# Designing a minibinder for a Parcubacteria DUF721 protein

The site on this DUF721 domain-containing protein, from the unclassified Parcubacteria group, poses a problem of mixed chemistry. A tryptophan-bearing loop leads into helices where aliphatic side chains lie among lysines, glutamines and arginine, so the 89-residue minibinder meets greasy and polar groups side by side.

Target sequence: MAWIDINKILKSVKSRPQIKDKLKEQIIKKYLQKKRGIRDIVFRKGTLKIKVESTGLFQELFLNKENFRKEINDYLKEDTVEEVVLKRG

Starting binder: SEEEEKRNLIRIVEETVREVLRKMPKHPPSPGQLREFMRDLKNLFRHMLSVGILTRREFYRVARREIKKAKMPLIRKAMLDVLREVVNE

In silico complex, binder last:
């Protein structure tokens, strides 16, 4: 018989939005670092914000934003990213 | 901001350790229960440290401060031993 249920506390910690979002952000960063001139990646509350280094890549991603979102969610194997926000810079 | 993220995780670490202390039974654990507690606590600390927002030194300072509030000397020492082990990995 367990003296205290630490695993229940761990599950509570894992469920906190700040922790969940940060861990998902780290996974997304690893995926995207292999791809293109994409930087300043931030993920929070279903929204992925990224900065795109060139106008050409920005236009490509903007026109294909839904496919890009689905590509990322396929990598995550879950429907985590609900919206993608692109910034030119 | 990075400062806001750091403050938020500090708060989560503080709340988590306080929850462990609050949920602690009033009676001491058996030797087997103590081993399970230390193993599970180690996993909890590893998870919070793995988020990567706090350095090992910062995590140690925050967690140690709260652990020192434990009333049972045996448990306080066990928790500090776990903390030292985790941050020195």
């Amino acid at each position: 018989m367990a003296w205290i249920d630490i695993n229940k506390i761990l599950k509570s910690v894992k469920s906190r939005p700040q922790i969940k979002d940060k861990l998902k952000e780290q996974i997304i960063k690893k995926y995207l670092q292999k791809k293109r001139g994409i930087r300043d990646i931030v993920f929070r509350k279903g929204t992925l914000k990224i900065k795109v280094e060139s106008t050409g890549l920005f236009q490509e991603l903007f026109l294909n934003k839904e496919n890009f979102r689905k590509e990322i969610n396929d990598y995550l194997k879950e429907d985590t990213v609900e919206e993608v926000v692109l910034k030119r810079g | 901001s990075e400062e806001e993220e750091k403050r938020n995780l500090i708060r989560i670490v503080e709340e988590t350790v306080r929850e462990v202390l609050r949920k602690m039974p009033k009676h001491p654990p058996s030797p087997g229960q103590l081993r399970e507690f230390m193993r599970d606590l180690k996993n909890l600390f590893r998870h919070m440290l793995s988020v990567g927002i706090l350095t090992r030194r910062e995590f140690y300072r925050v967690a140690r401060r709260e652990i020192k509030k434990a009333k049972m000397p045996l448990i306080r020492k066990a928790m500090l031993d776990v903390l030292r082990e985790v941050v020195n990995e």

All structures and binding effects here are a prediction model's presumably reasonable guesses, not measurements. Each round modifies the parent, the best design so far. Target residues are always labelled as such; all others are the binder's.

## L to F at position 9, V to L at position 51

In helix 1, L9 grazes target I19; in helix 2, V51 contacts target I19, K22 and Q26. Following these replacements, the complex shows improved predicted binding, and the variant becomes the parent. F9 rests against target I19, while L51 exchanges a backbone hydrogen bond to target Q26 for contact with target L23. Either larger side chain may cover this hydrophobic patch better.

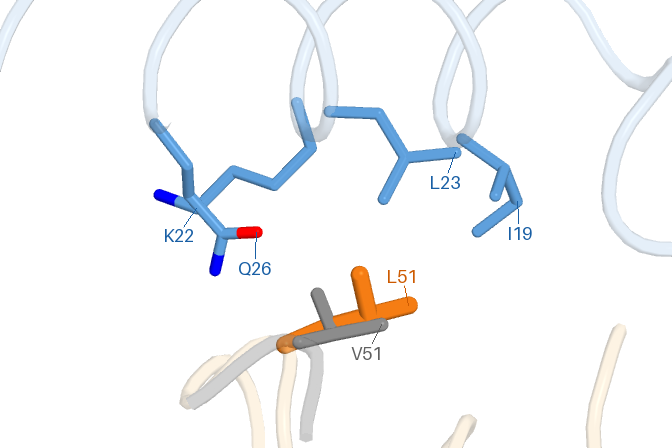
V (gray) to L (orange) at position 51, with target I19, K22, L23 and Q26 in blue. These views use one predicted model apiece and draw its polar contacts as dashes; the text counts only contacts that most of the models share.

## M to R at position 24

Loop residue M24 lies against target W3. In the prediction, this replacement seems not to matter for binding, and the parent stays. R24 also meets the tryptophan, probably through its aliphatic stem.

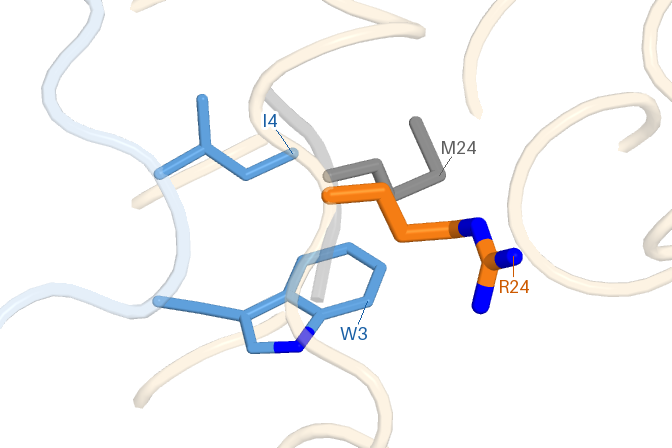
M to R at position 24, beside target W3 and I4.

## F to T at position 9, P to M at position 28, L to F at position 44

F9 contacts target I19, loop residue P28 brushes target W3, and L44 in helix 2 meets target I6 and L10. Given these replacements, the binder is predicted to bind far worse, so they are dropped. T9 has no stable partner and the pose shifts, although M28 and F44 keep the same neighbours. Lost packing at 9 or crowding at 44 could be responsible.

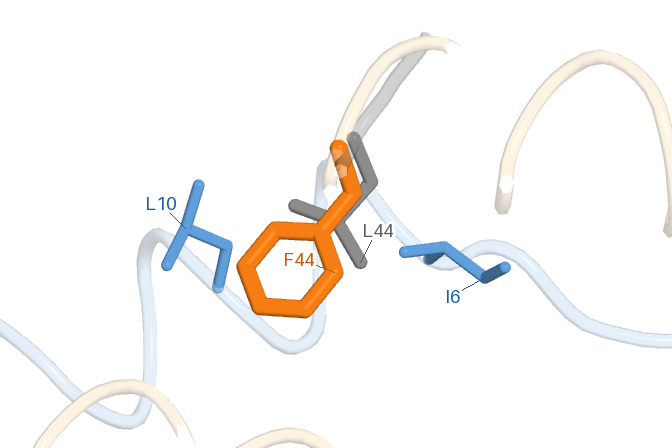
L to F at position 44, near target I6 and L10, with the old binder overlaid on the new pose.

## I to E at position 12, V to I at position 20, L to T at position 41

In helix 1, I12 touches target R16 and I19, and V20 touches target I6 and I9; L41 in helix 2 grazes target I6. Predicted affinity decreases relative to the parent, which is kept. E12 forms a salt bridge with target R16, but E15 loses its own. E12 also leaves target I19, and I20 leaves target I9, so packing seems to be sacrificed for a merely relocated ion pair.

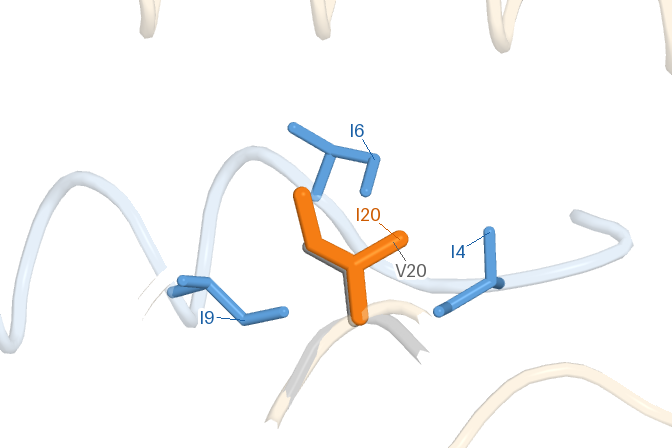
V to I at position 20, with target I4, I6 and I9.

## E to M at position 19, Q to D at position 33, H to F at position 47

E19 in helix 1 lies on target I9. In helix 2, Q33 contacts target M1 and W3, and H47 meets target L10, K14 and L23. Following these replacements, the modelled complex shows improved binding, and all three carry forward. F47 additionally reaches target I19, M19 keeps target I9, and D33 loses the hydrogen bond to target M1's backbone. Nonpolar side chains at 19 and 47 plausibly suit their aliphatic neighbours, though neither is tested alone.

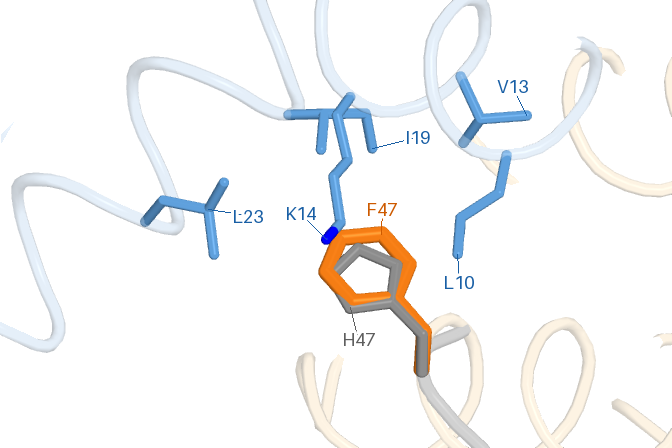
H to F at position 47, among target L10, V13, K14, I19 and L23.

## N to S at position 8, I to T at position 12, L to H at position 51

N8 in helix 1 hydrogen-bonds to target Q18, while I12 and L51 both touch target I19. These replacements seem to hurt predicted binding and are discarded. S8 only skims target Q18, T12 hydrogen-bonds to target R16 but leaves target I19, and H51 loses target K22. Any of these losses might contribute.

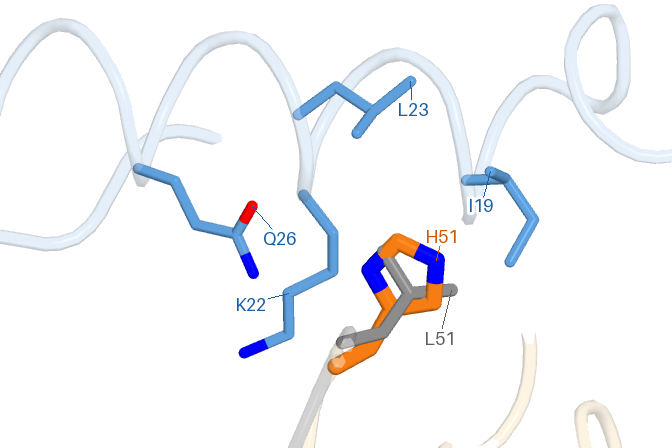
L to H at position 51, with target I19, K22, L23 and Q26.

## E to D at positions 5 and 15, I to V at position 75

In helix 1, E5 and E15 pair with target K22 and R16 respectively; I75 in helix 4 touches target W3. With these replacements, the binder is expected to bind about the same, and the parent stands. D5 switches its salt bridge to target R44, while D15 and V75 keep their partners, which may explain why shortening is tolerated.

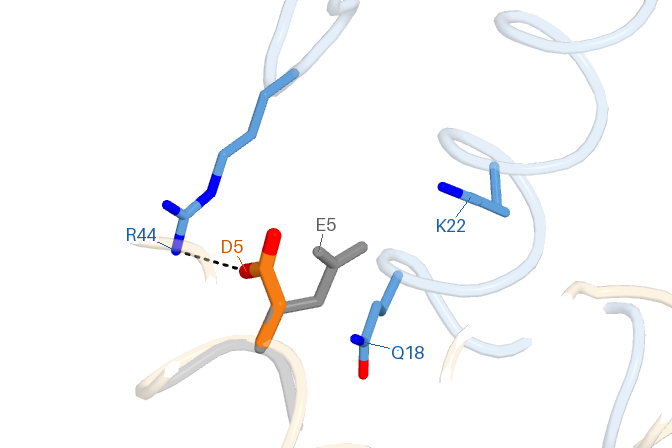
E to D at position 5, near target Q18, K22 and R44.

## M to K at position 48

M48 in helix 2 makes only glancing contact with target V13. Computed affinity decreases sharply against the parent, so M48 stays. K48 sits against that valine, and E5 loses its salt bridge to target K22. The likely cost is burying a charge on a hydrophobic surface of an already basic target.

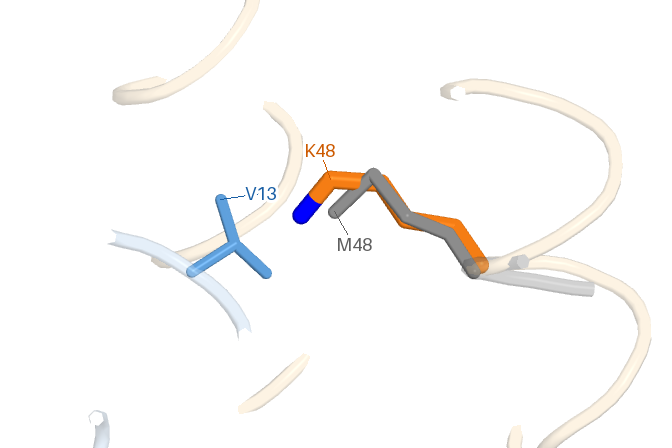
M to K at position 48, beside target V13.

## P to E at position 29, F to H at position 47

Loop residue P29 rests on target W3, and F47 spans target L10, K14, I19 and L23. Following these replacements, the complex shows severely impaired predicted binding, and neither is kept. E29 leaves the tryptophan, and H47 retains only target L10 and K14. Thinner hydrophobic coverage in either place could account for this.

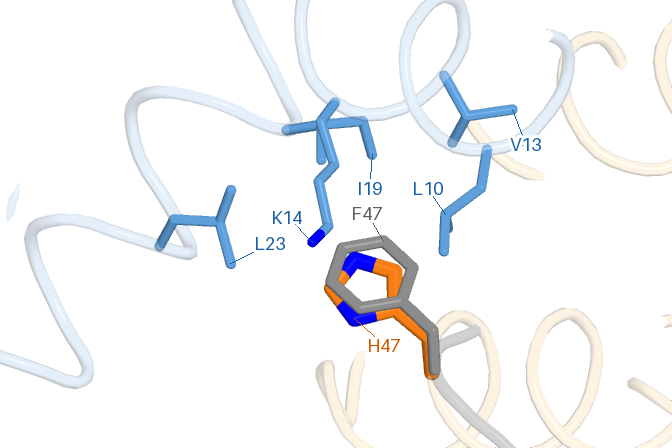
F to H at position 47, among target L10, V13, K14, I19 and L23.

## N to L at position 8, F to D at position 9, I to T at position 75

N8, F9 and I75 contact target Q18, I19 and W3 respectively. In the model, this set seems to hurt binding, and the parent remains. T75 still meets the tryptophan, but L8 and D9 make no lasting target contact, suggesting a looser hold by the start of helix 1.

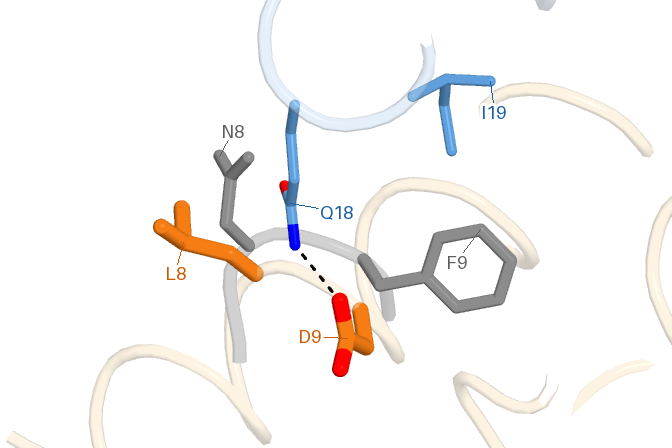
N to L at position 8 and F to D at position 9, with target Q18 and I19.

## E to Y at position 5

E5 has a salt bridge to target K22 and a backbone hydrogen bond to target Q18. Given tyrosine, the binder is predicted to bind better, and this becomes the parent. Y5 keeps the hydrogen bond and lies against target Q18 and R44. E2 now pairs with target R44, and F9 gains a backbone hydrogen bond to target Q18. Together these apparently outweigh the lost salt bridge.

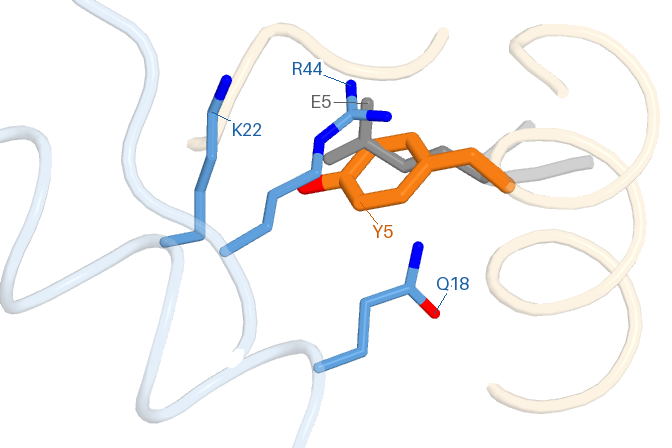
E to Y at position 5, near target Q18, K22 and R44.

## N to F at position 8

N8 both touches and hydrogen-bonds to target Q18. Predicted affinity decreases from the parent's, so N8 stays. F8 keeps the contact, but its ring cannot supply that hydrogen bond, and the link between E2 and target R44 also goes. The polar network here probably depends on asparagine.

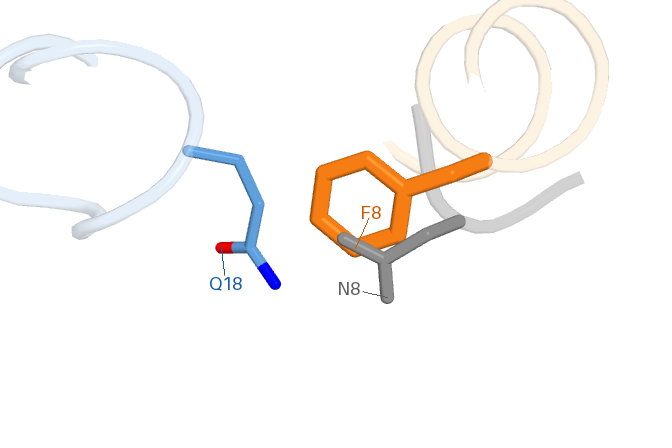
N to F at position 8, beside target Q18.

## I to V at position 75

I75 is one of the residues surrounding target W3. Following this replacement, the complex shows essentially unchanged predicted binding, and the parent is retained. V75 keeps the contact, so the extra carbon appears dispensable.

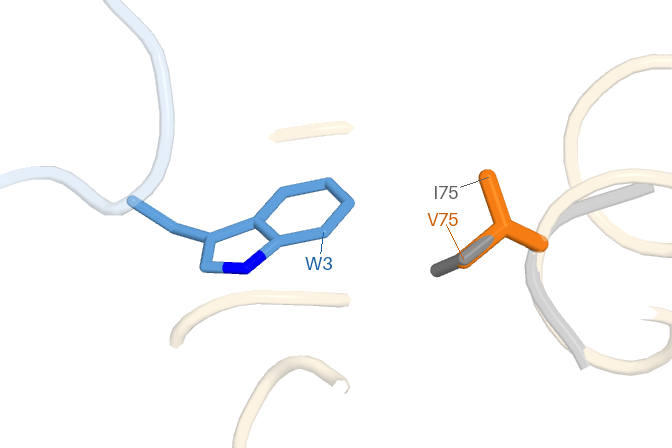
I to V at position 75, beside target W3.

## F to Q at position 9

F9 covers target I19 and has a backbone hydrogen bond to target Q18. This replacement seems to hurt modelled binding and is not adopted. Q9 hydrogen-bonds to target Q18 but leaves target I19, as threonine and aspartate do. A polar bond seems a poor substitute for that packing.

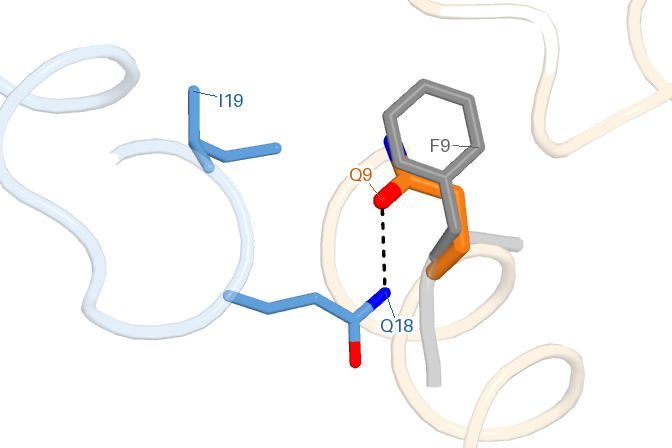
F to Q at position 9, with target Q18 and I19.

## N to Q at position 8, L to F at position 51

N8 hydrogen-bonds to target Q18, and L51 sits on target I19 and K22. With both replacements, the binder is expected to bind far worse, so the parent stays. F51 adds target L23 and Q26, but Q8 scarcely contacts target Q18, and Y5 and F9 lose their backbone hydrogen bonds to it. The longer amide or the bulkier ring may displace helix 1.

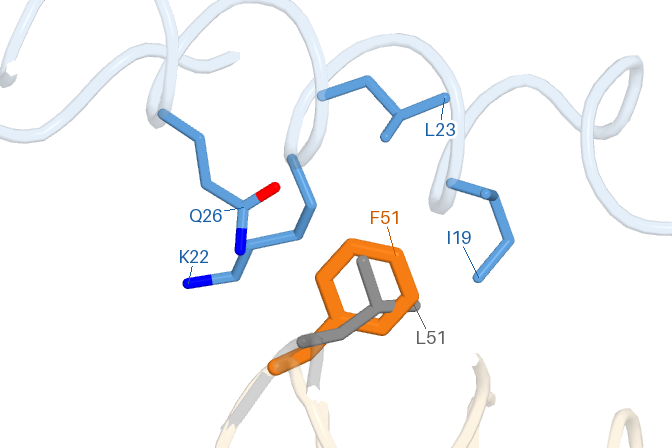
L to F at position 51, with target I19, K22, L23 and Q26.

## Y to Q at position 5, M to G at position 19, L to N at position 44

Y5 lies on target Q18 and R44, M19 on target I9, and L44 on target I6 and L10. Computed affinity falls far below that of the parent, which is kept. Q5 retains only the backbone hydrogen bond, G19 hardly reaches target I9, and N44 loses target I6. All three shed packing, and glycine may also destabilize the helix.

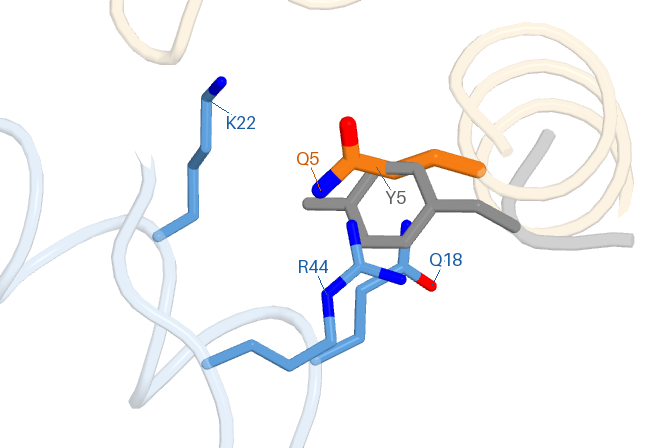
Y to Q at position 5, near target Q18, K22 and R44.

## M to I at position 72

Loop residue M72 touches target W3. Following this replacement, predicted binding is about unchanged, and the parent stands. I72 has no consistent target contact; presumably the tryptophan's other neighbours suffice.

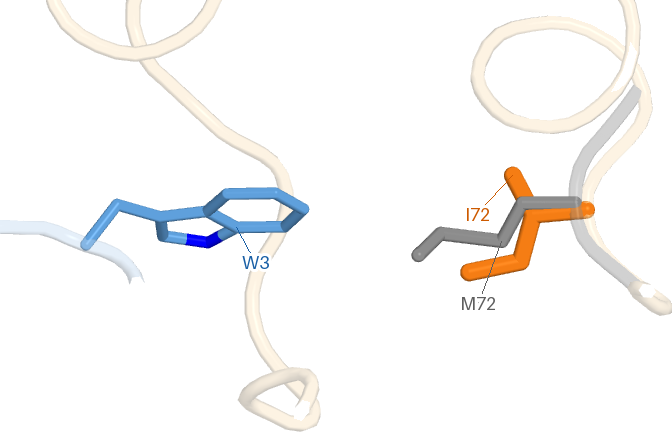
M to I at position 72, near target W3.

## The resulting design

The best design comes from the round that introduces Y5, and it also carries F9, M19, D33, F47 and L51. It is predicted to bind far better than the starting binder, with a confidently modelled interface.

Final binder: SEEEYKRNFIRIVEETVRMVLRKMPKHPPSPGDLREFMRDLKNLFRFMLSLGILTRREFYRVARREIKKAKMPLIRKAMLDVLREVVNE

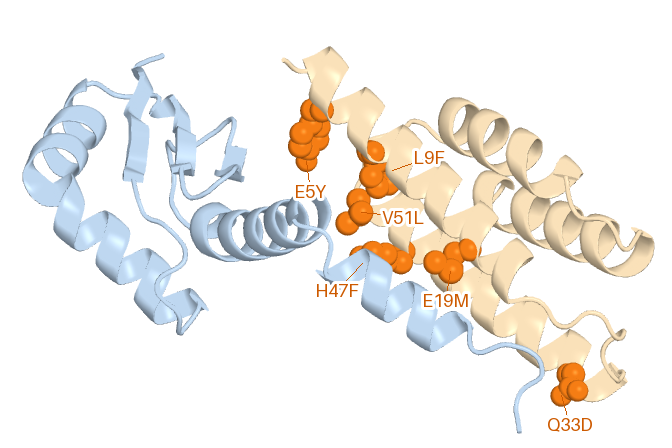
The final complex, with the target pale blue, the binder pale orange and side chains that differ from the start as orange spheres.

## What this target wants from a binder

The predictions favor hydrophobic coverage of target I6, I9, L10 and I19, supplied by F9, I12, M19, V20, F37, L44, F47 and L51. Of these, only F9 is tested alone. Beside target Q18 and R44, they favor tyrosine at 5 and a hydrogen-bonding asparagine at 8, while acidic E2 and E15 pair with target R44 and R16. Target W3 is surrounded by residues including P25, P29 and F37, with some latitude at positions 24, 72 and 75.

The predictions disfavor lysine at 48, polar side chains at 9 and loss of the hydrogen bond at 8. Combined replacements also suggest caution with polar residues at 12, 44, 47 and 51, and with phenylalanine at 44 or 51.